# Reshaping a Nanobody Against an FHA Domain

The binder covers a mixed surface on its target, an FHA domain-containing protein from Cytophagales. Loops supply an arginine, acidic residues and an exposed phenylalanine, while a neighbouring strand offers a run of greasy side chains. FHA domains are best known for recognising phosphothreonine-containing peptides. The binder is a nanobody, a single antibody domain that makes contact mainly through three loops, CDR1 to CDR3. Structures and outcomes alike are computed, not measured: they are what a prediction model expects, and real binding may differ.

Target sequence: MKIVTVGRSAENNIILFDDKVSGKHASLTLTNNDEYYVQDFNSTNGTYVNDHKISNEPFRLMPQDVVKVGQTIIPWQTYLSESFKPQDTFTIKQSAEEEN

Starting binder: QVQLQESGGGLVQPGGSLRLSCAASGLISSIIAMGWFRQAPGKEREFVAMIFRSDGFTDYADSVKGRFTISRDNGKNTVYLQMDSLKPEDTAVYYCAAVDRRRRIIIDRNGFDSWGQGTQVTVSS

Computed backbone of the complex, before any changes:
């Protein structure tokens, strides 16, 4: 079972610099049965799957689903892949998008 | 390039207080968050506190909540760490760190990309 937490707080595995994101916003889960879930933690601005706001109950994700947290679309499939280690350090650069 | 300059470290007795400062210079318009980390001898660098530049959102490690306060100078690129009720376990080198606005997502607490030289805080028992 793999759990990846998402939010503005530094205690999350995935830290979003998005002022529409709560400190502890959501979690992503890969179950032992290879099922994917997202769960919103009663965030201020909500979590959206394919533009539909989800409740605070676990929501079953399919591999093609688009997940938005605050104003940020997250690559949740990458975070729940076998090769991604939440405690591993690596840098994701978005420099080309910031030059505007 | 962003440069970070820490000051305010020193020796203090348990229960005492210190205030650390970190001044940013250079390409400061690119900073979206600033924070403090610490590293005790033989230990991994650990998160202490951070503050978002846009709205002042703050976050703290559980070990310092209620004792440390991060703040910023109004309209300036200086952050402060007020450390109260200091304990011997707070002894460490304290580093200022910053996050570039071109990053929207970082993975774990060590994803800050600009760092100061560090300032020693020693709390003698």
């Amino acid at each position: 079972m793999k759990i990846v937490t998402v939010g503005r707080s530094a205690e999350n595995n995935i830290i979003l610099f998005d002022d529409k994101v709560s400190g502890k916003h959501a979690s992503l889960t890969l179950t032992n049965n290879d099922e994917y879930y997202v769960q919103d933690f009663n965030s201020t601005n909500g979590t959206y799957v394919n533009d539909h706001k989800i409740s605070n109950e676990p929501f079953r994700l399919m591999p093609q689903d688009v997940v938005k947290v605050g104003q940020t679309i997250i690559p949740w499939q990458t975070y729940l892949s076998e090769s991604f280690k939440p405690q591993d350090t690596f840098t994701i650069k978005q420099s080309a998008e910031e030059e505007n | 390039q962003v440069q970070l300059q820490e000051s305010g470290g020193g020796l203090v007795q348990p229960g005492g207080s210190l205030r650390l400062s970190c001044a940013a210079s250079g390409l400061i318009s690119s900073i979206i968050a600033m924070g403090w980390f610490r590293q005790a001898p033989g230990k991994e660098r650990e998160f202490v506190a951070m503050i978002f530049r846009s709205d002042g959102f703050t976050d703290y490690a559980d070990s310092v909540k209620g004792r440390f306060t991060i703040s910023r100078d109004n309209g300036k690129n200086t952050v402060y760490l007020q450390m109260d009720s200091l304990k011997p376990e707070d002894t460490a080198v304290y580093y200022c760190a910053a996050v570039d606005r071109r990053r929207r997502i970082i993975i774990d607490r060590n994803g800050f990309d600009s760092w100061g030289q560090g300032t020693q805080v020693t709390v003698s028992s």

Residues are numbered sequentially along each chain. In the starting pose, the binder's CDR2 lay over the target's Arg8, Ser9 and Ala10. Its Asp55 formed a salt bridge with Arg8, and its Asp59 hydrogen-bonded to Ser9. CDR3 ran beside the target's Ile15, Leu16 and Phe17, partly through backbone hydrogen bonds. This design was the first reference.

## Phe57→Leu, Asp108→His and Arg109→Tyr

The first candidate carried three mutations. In the reference, Phe57 in CDR2 packed on the target's Arg8. In CDR3, Asp108 shared a backbone-to-backbone hydrogen bond with Asn13, and the Arg109 side chain hydrogen-bonded to the backbone of Ala10.

Of the two, the reference was predicted to be much the better binder, and it stayed in place. The candidate could not be placed on the target with confidence. Losing the aromatic ring beside Arg8 may have contributed, but the mutations were made together and the blame cannot be divided.

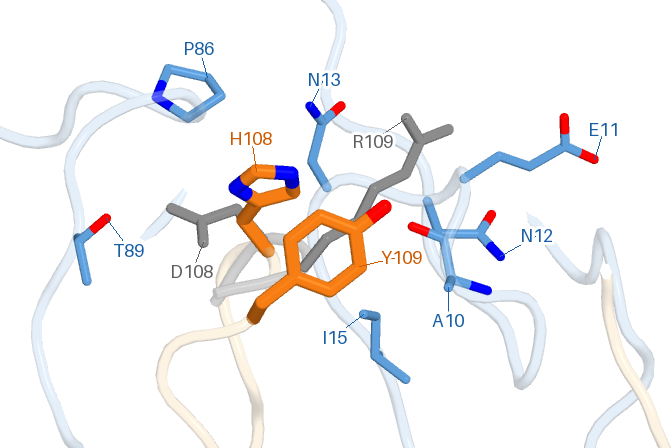
Asp108→His and Arg109→Tyr laid onto the earlier pose, with old side chains gray, new ones orange and target residues, including Ala10, Asn13 and Pro86, blue. Only one of the repeated predictions is pictured each time, with dashes for its possible hydrogen bonds; only those that persist from model to model count as bonds in the text.

## Arg104→His

Arg104, in CDR3, met the target's Phe17 through a backbone-to-backbone hydrogen bond.

The mutation was predicted to be roughly binding-neutral, so the reference was kept. The pose shifted, leaving His104 with only slight contact to the target's Glu99. Ile106 lost its packing on Ile15, while the binder's Phe37 and Phe47 gained packing on Phe90. These exchanges may have roughly cancelled out.

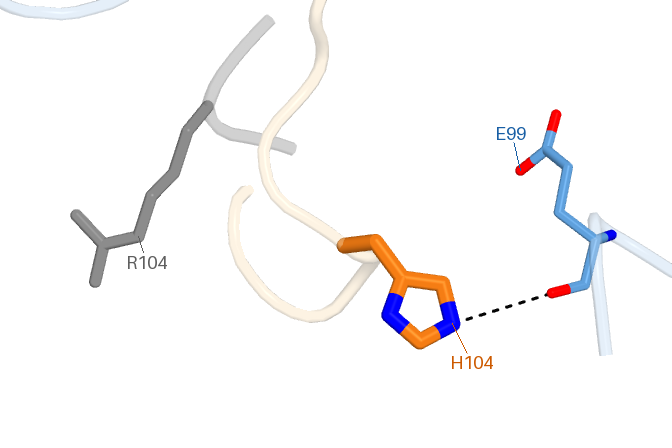
Arg104→His, with the old binder laid onto the new pose and the target's Glu99 shown.

## Phe57→Trp, Val99→His and Asp108→Val

This candidate returned to position 57, where Phe packed on the target's Arg8, and to position 108, where Asp made its backbone bond with Asn13. It also changed Val99, which packed on Phe17.

After these mutations, the binder was predicted to bind tighter, and all three were carried forward in a new reference. Trp57 now packed on Arg8, Ser9 and Gly23, and His99 kept the contact with Phe17. Val108 made light contacts around Asn13, Ile15 and Pro86. Asp59, in turn, lost its contacts with Ser9 and the backbone of Ala10. The broader tryptophan surface is a plausible source of the gain, but the trial does not isolate it.

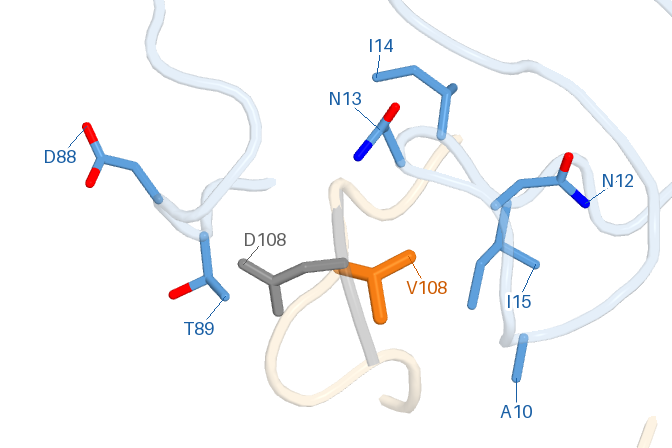
Asp108→Val beside target residues including Asn13, Ile15 and Thr89.

## Ile106→Gly

Ile106, in CDR3, made only slight contact with the target's Ile14 and Ile15.

The mutation was a predicted gain for binding and was carried forward. Gly106 itself had no steady contact, but the pose shifted and the nearby Asn110 came into play. Its side chain hydrogen-bonded to the backbone of Asn13 and Ile15 and packed on Ile14. Removing a bulky side chain may have let the loop settle closer.

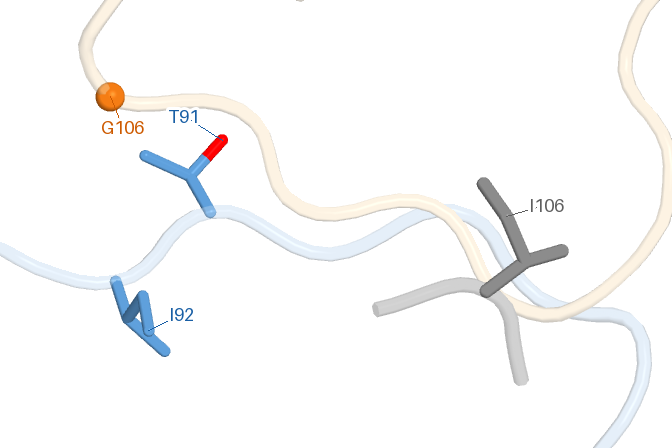
Ile106→Gly, with the old binder laid onto the new pose and the target's Thr91 and Ile92 shown.

## Phe52→Asp and Trp57→Asp

Both mutations fell in CDR2. Phe52 packed on the target's Arg8, Phe17, Asp18 and Asp19, and Trp57 packed on Arg8, Ser9 and Gly23.

Of the two designs, the reference was predicted to be far the better binder, and it was retained. The candidate had no reliable pose. The pair removed two aromatic surfaces and brought negative charge towards Asp18 and Asp19, which probably repelled it. The share owed to each mutation is unknown.

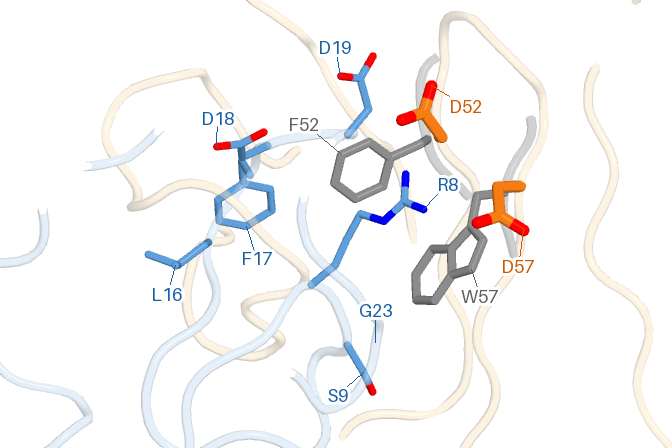
Phe52→Asp and Trp57→Asp laid onto the earlier pose, near the target's Arg8, Phe17, Asp18 and Asp19.

## His99→Met

His99, in CDR3, packed on the target's Phe17.

This mutation was a large predicted loss for binding, and the reference did not change. The candidate's placement became uncertain. Methionine can also pack against an aromatic ring, so the contacts alone do not explain so large a drop.

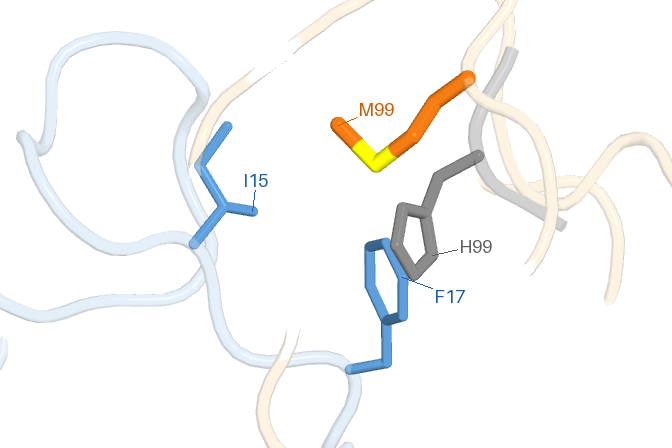
His99→Met beside the target's Ile15 and Phe17.

## Ser54→Asn, His99→Phe and Asn110→Gly

Ser54, in CDR2, hydrogen-bonded to the target's Asp19, and His99 packed on Phe17. The Asn110 side chain hydrogen-bonded to the backbone of Asn13, Ile15 and Pro86, and packed on Ile14.

After these mutations, the binder was predicted to bind much more loosely, so none was kept. No trustworthy pose emerged. Glycine has no side chain with which to replace Asn110's hydrogen bonds, a likely part of the loss, though the other two mutations may share it.

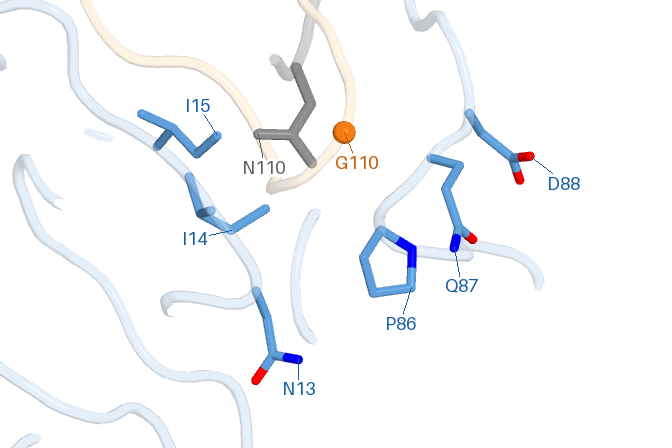
Asn110→Gly laid onto the earlier pose, near the target's Asn13, Ile14, Ile15 and Pro86.

## Asp59→Phe and Val108→Leu

Asp59, in CDR2, hydrogen-bonded to the target's Ser9. Val108, in CDR3, packed on Phe90.

Of the two, the better binder was predicted to be the reference, by a wide margin. The candidate's pose was again unreliable. Phenylalanine's side chain cannot hydrogen-bond to Ser9 as aspartate did, which may have hurt, but the effect of Val108→Leu cannot be separated from it.

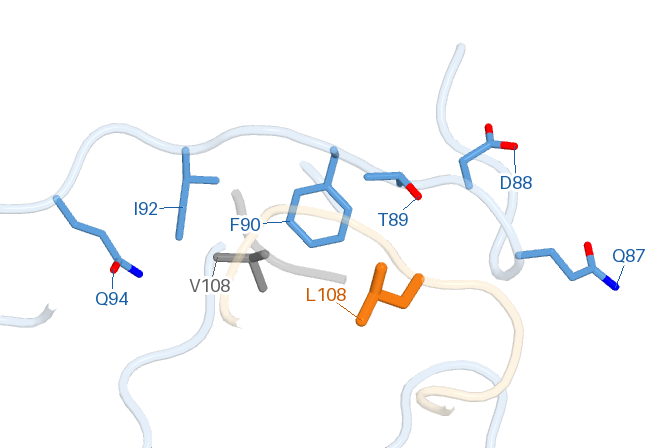
Val108→Leu laid onto the earlier pose, near target residues including Thr89, Phe90 and Ile92.

## Ile107→Thr

Ile107, in CDR3, had no steady contact with the target.

Its replacement was a predicted gain for binding, and Thr107 entered the reference. The new side chain touched Asn13, Ile14 and Ile15 only lightly, but the pose shifted. Asp59 recovered its packing on Ser9 and its hydrogen bond to the backbone of Ala10, and Arg104 regained its backbone bond with Phe17. Asn110 lost its bond to Asn13. A small polar side chain may simply suit this lightly covered position better than a greasy one.

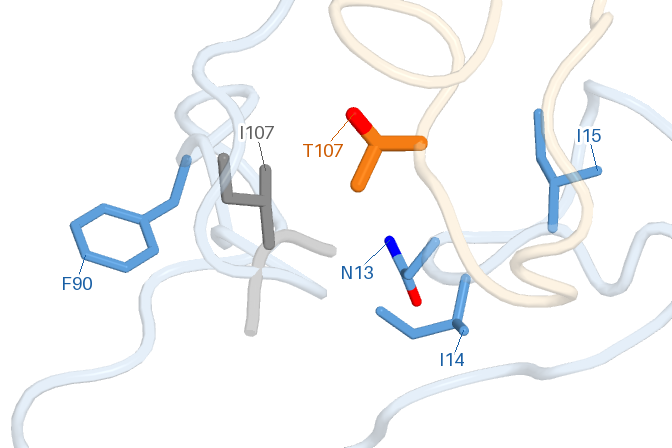
Ile107→Thr, with the old binder laid onto the new pose, near the target's Asn13, Ile14, Ile15 and Phe90.

## Gly106→Phe, Val108→Ser and Gly111→Trp

All three mutations lay in CDR3. Gly106 shared a backbone-to-backbone hydrogen bond with the target's Ile15. Val108 lightly touched Ala10 and Ile15, and Gly111 lightly touched Phe17.

After these mutations, the binder was predicted to bind more loosely, and the reference stood. Trp111 packed on Ala10, Ile15, Phe17 and Phe90, and Ser108 on Gln87, yet Phe106 found no steady contact. Bulk at position 106 may have displaced the loop, outweighing the new packing, though the trial does not prove it.

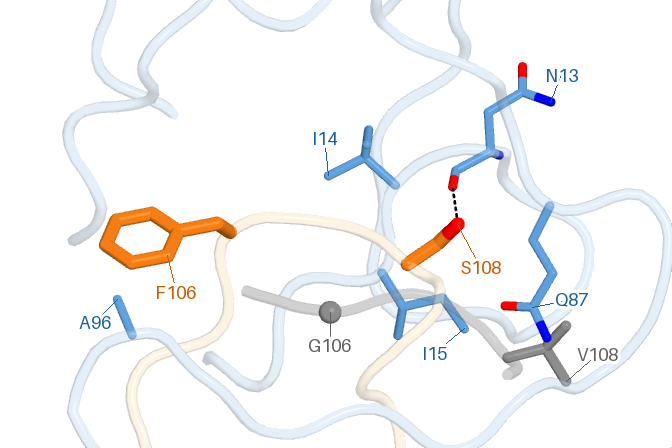
Gly106→Phe and Val108→Ser, with the old binder laid onto the new pose, near target residues including Asn13, Ile15 and Gln87.

## Ile32→Asp

Ile32, in CDR1, lightly touched the target's Phe17.

Of the two designs, the reference was predicted to be the better binder. Asp32 still touched Phe17 lightly, while Ser54 lost its hydrogen bond to Asp19. A charged side chain is probably a poor neighbour for a greasy aromatic ring.

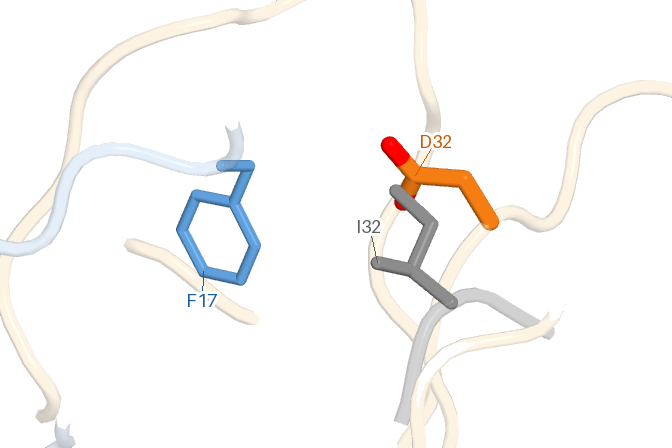
Ile32→Asp beside the target's Phe17.

## Ile105→Pro

Ile105, in CDR3, packed on the target's Leu16 and Thr72.

The mutation was a predicted loss for binding and was not kept. Pro105 made no steady contact. As the pose shifted, Asp59 lost its contacts with Ser9 and Ala10, and Arg104 its backbone bond with Phe17. Proline's smaller greasy surface may have been too little to hold this spot.

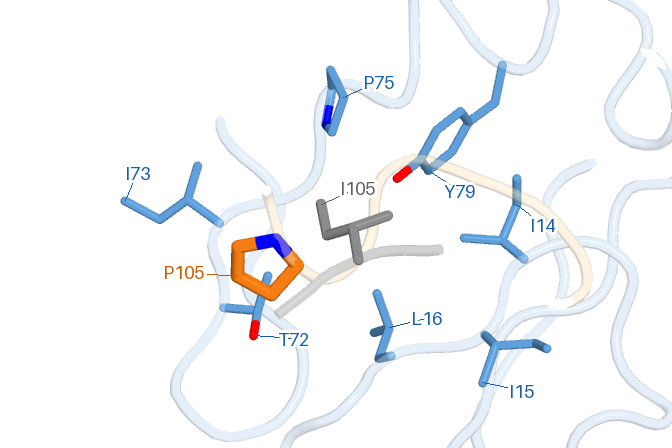
Ile105→Pro, with the old binder laid onto the new pose, near the target's Leu16, Thr72 and Tyr79.

## Arg104→Gly

By now the Arg104 side chain formed a salt bridge with the target's Asp18 and a hydrogen bond to Gln71, in addition to its backbone bond with Phe17.

After the mutation, the binder was predicted to bind about as before, and Arg104 was kept. Gly104 retained only the backbone bond. The arginine side chain's polar contacts therefore appear to have been worth little overall.

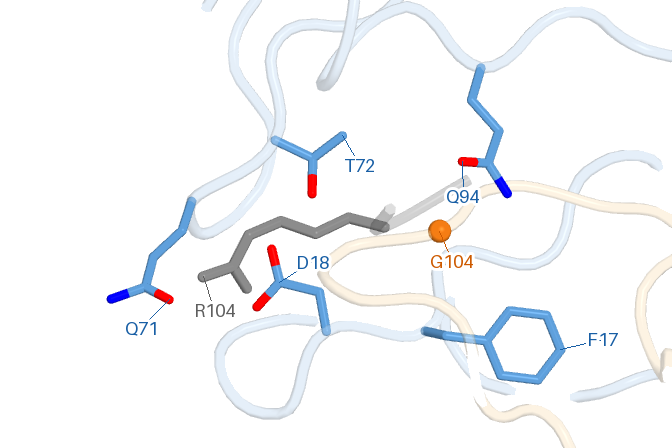
Arg104→Gly beside target residues including Phe17, Asp18 and Gln71.

## Thr107→Ser

Thr107 made light contact with the target's Asn13, Ile14 and Ile15.

Neither design was predicted to be clearly the better binder, so the reference kept its threonine. Ser107 still touched Asn13 and Ile15. Both side chains are small and carry a hydroxyl group, which probably explains the similarity.

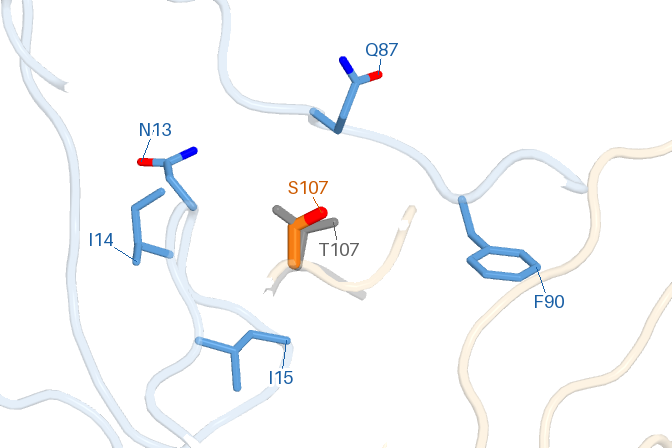
Thr107→Ser near target residues including Asn13, Ile14 and Ile15.

## Ile105→Trp and Val108→Ile

Ile105 packed on the target's Leu16 and Thr72, while Val108 lightly touched Ala10 and Ile15.

Together the mutations were a predicted gain for binding, and both were carried forward. Trp105 packed on Ile14, Pro75, Tyr79 and Phe84, and Ile108 packed on Ile15. Arg104's salt bridge with Asp18 disappeared. The larger greasy side chains probably covered more of the target's greasy surface, but their contributions were not separated.

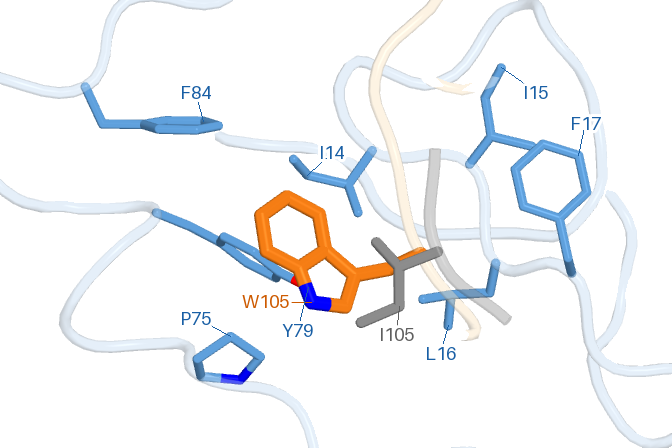
Ile105→Trp near the target's Ile14, Pro75, Tyr79 and Phe84.

## Trp57→Glu

Trp57 still packed on the target's Arg8, Ser9 and Gly23.

After the mutation, the binder was predicted to bind far more loosely, so Trp57 remained. Glu57 did form a salt bridge with Arg8, but packing on Ser9 and Gly23 was gone. The new charge pair evidently did not make up for the lost aromatic surface in the prediction.

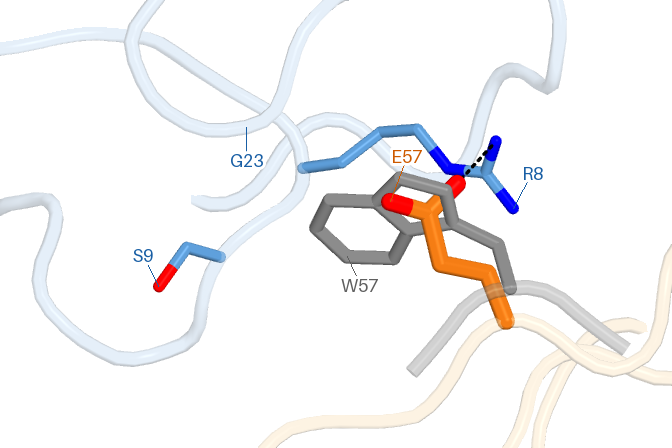
Trp57→Glu beside the target's Arg8, Ser9 and Gly23.

## The Best Design

The overall best was the reference carrying Phe57→Trp, Val99→His, Ile105→Trp, Ile106→Gly, Ile107→Thr and Asp108→Ile. It was predicted to bind far better than the starting design, with a confident interface.

Final binder: QVQLQESGGGLVQPGGSLRLSCAASGLISSIIAMGWFRQAPGKEREFVAMIFRSDGWTDYADSVKGRFTISRDNGKNTVYLQMDSLKPEDTAVYYCAAHDRRRRWGTIRNGFDSWGQGTQVTVSS

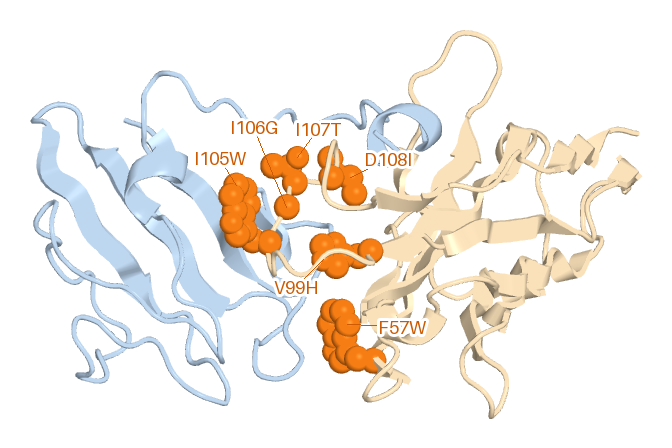
The whole final complex, with the target pale blue, the binder pale orange and side chains that differ from the start as orange spheres.

## What This Target Wants from a Binder

The predictions favor a broad aromatic at position 57, over the target's Arg8, Ser9 and Gly23. Glutamate there was costly on its own, and leucine and aspartate appeared only in failed combinations. Phe52 and Asp59 are also worth keeping, though each was tested only alongside another mutation.

Beside the target's Phe17, histidine at position 99 is favored over methionine; phenylalanine failed only in company. Position 32 is better greasy than acidic. Position 105 favors a large greasy side chain against Ile14, Pro75, Tyr79 and Phe84: proline lost ground, while tryptophan gained alongside a second change.

In the rest of CDR3, glycine suits position 106, and a small hydroxyl side chain suits 107. Valine or isoleucine looks suitable at 108, although no trial isolated that position. Asn110 deserves caution, since its loss was tested only in a failed combination. Position 104 appears tolerant.

Above all, the predictions advise against trading aromatic surface in CDR2 for negative charge. Arg8 may seem to invite it, but Asp18 and Asp19 lie close by, and even a salt bridge with Arg8 did not compensate.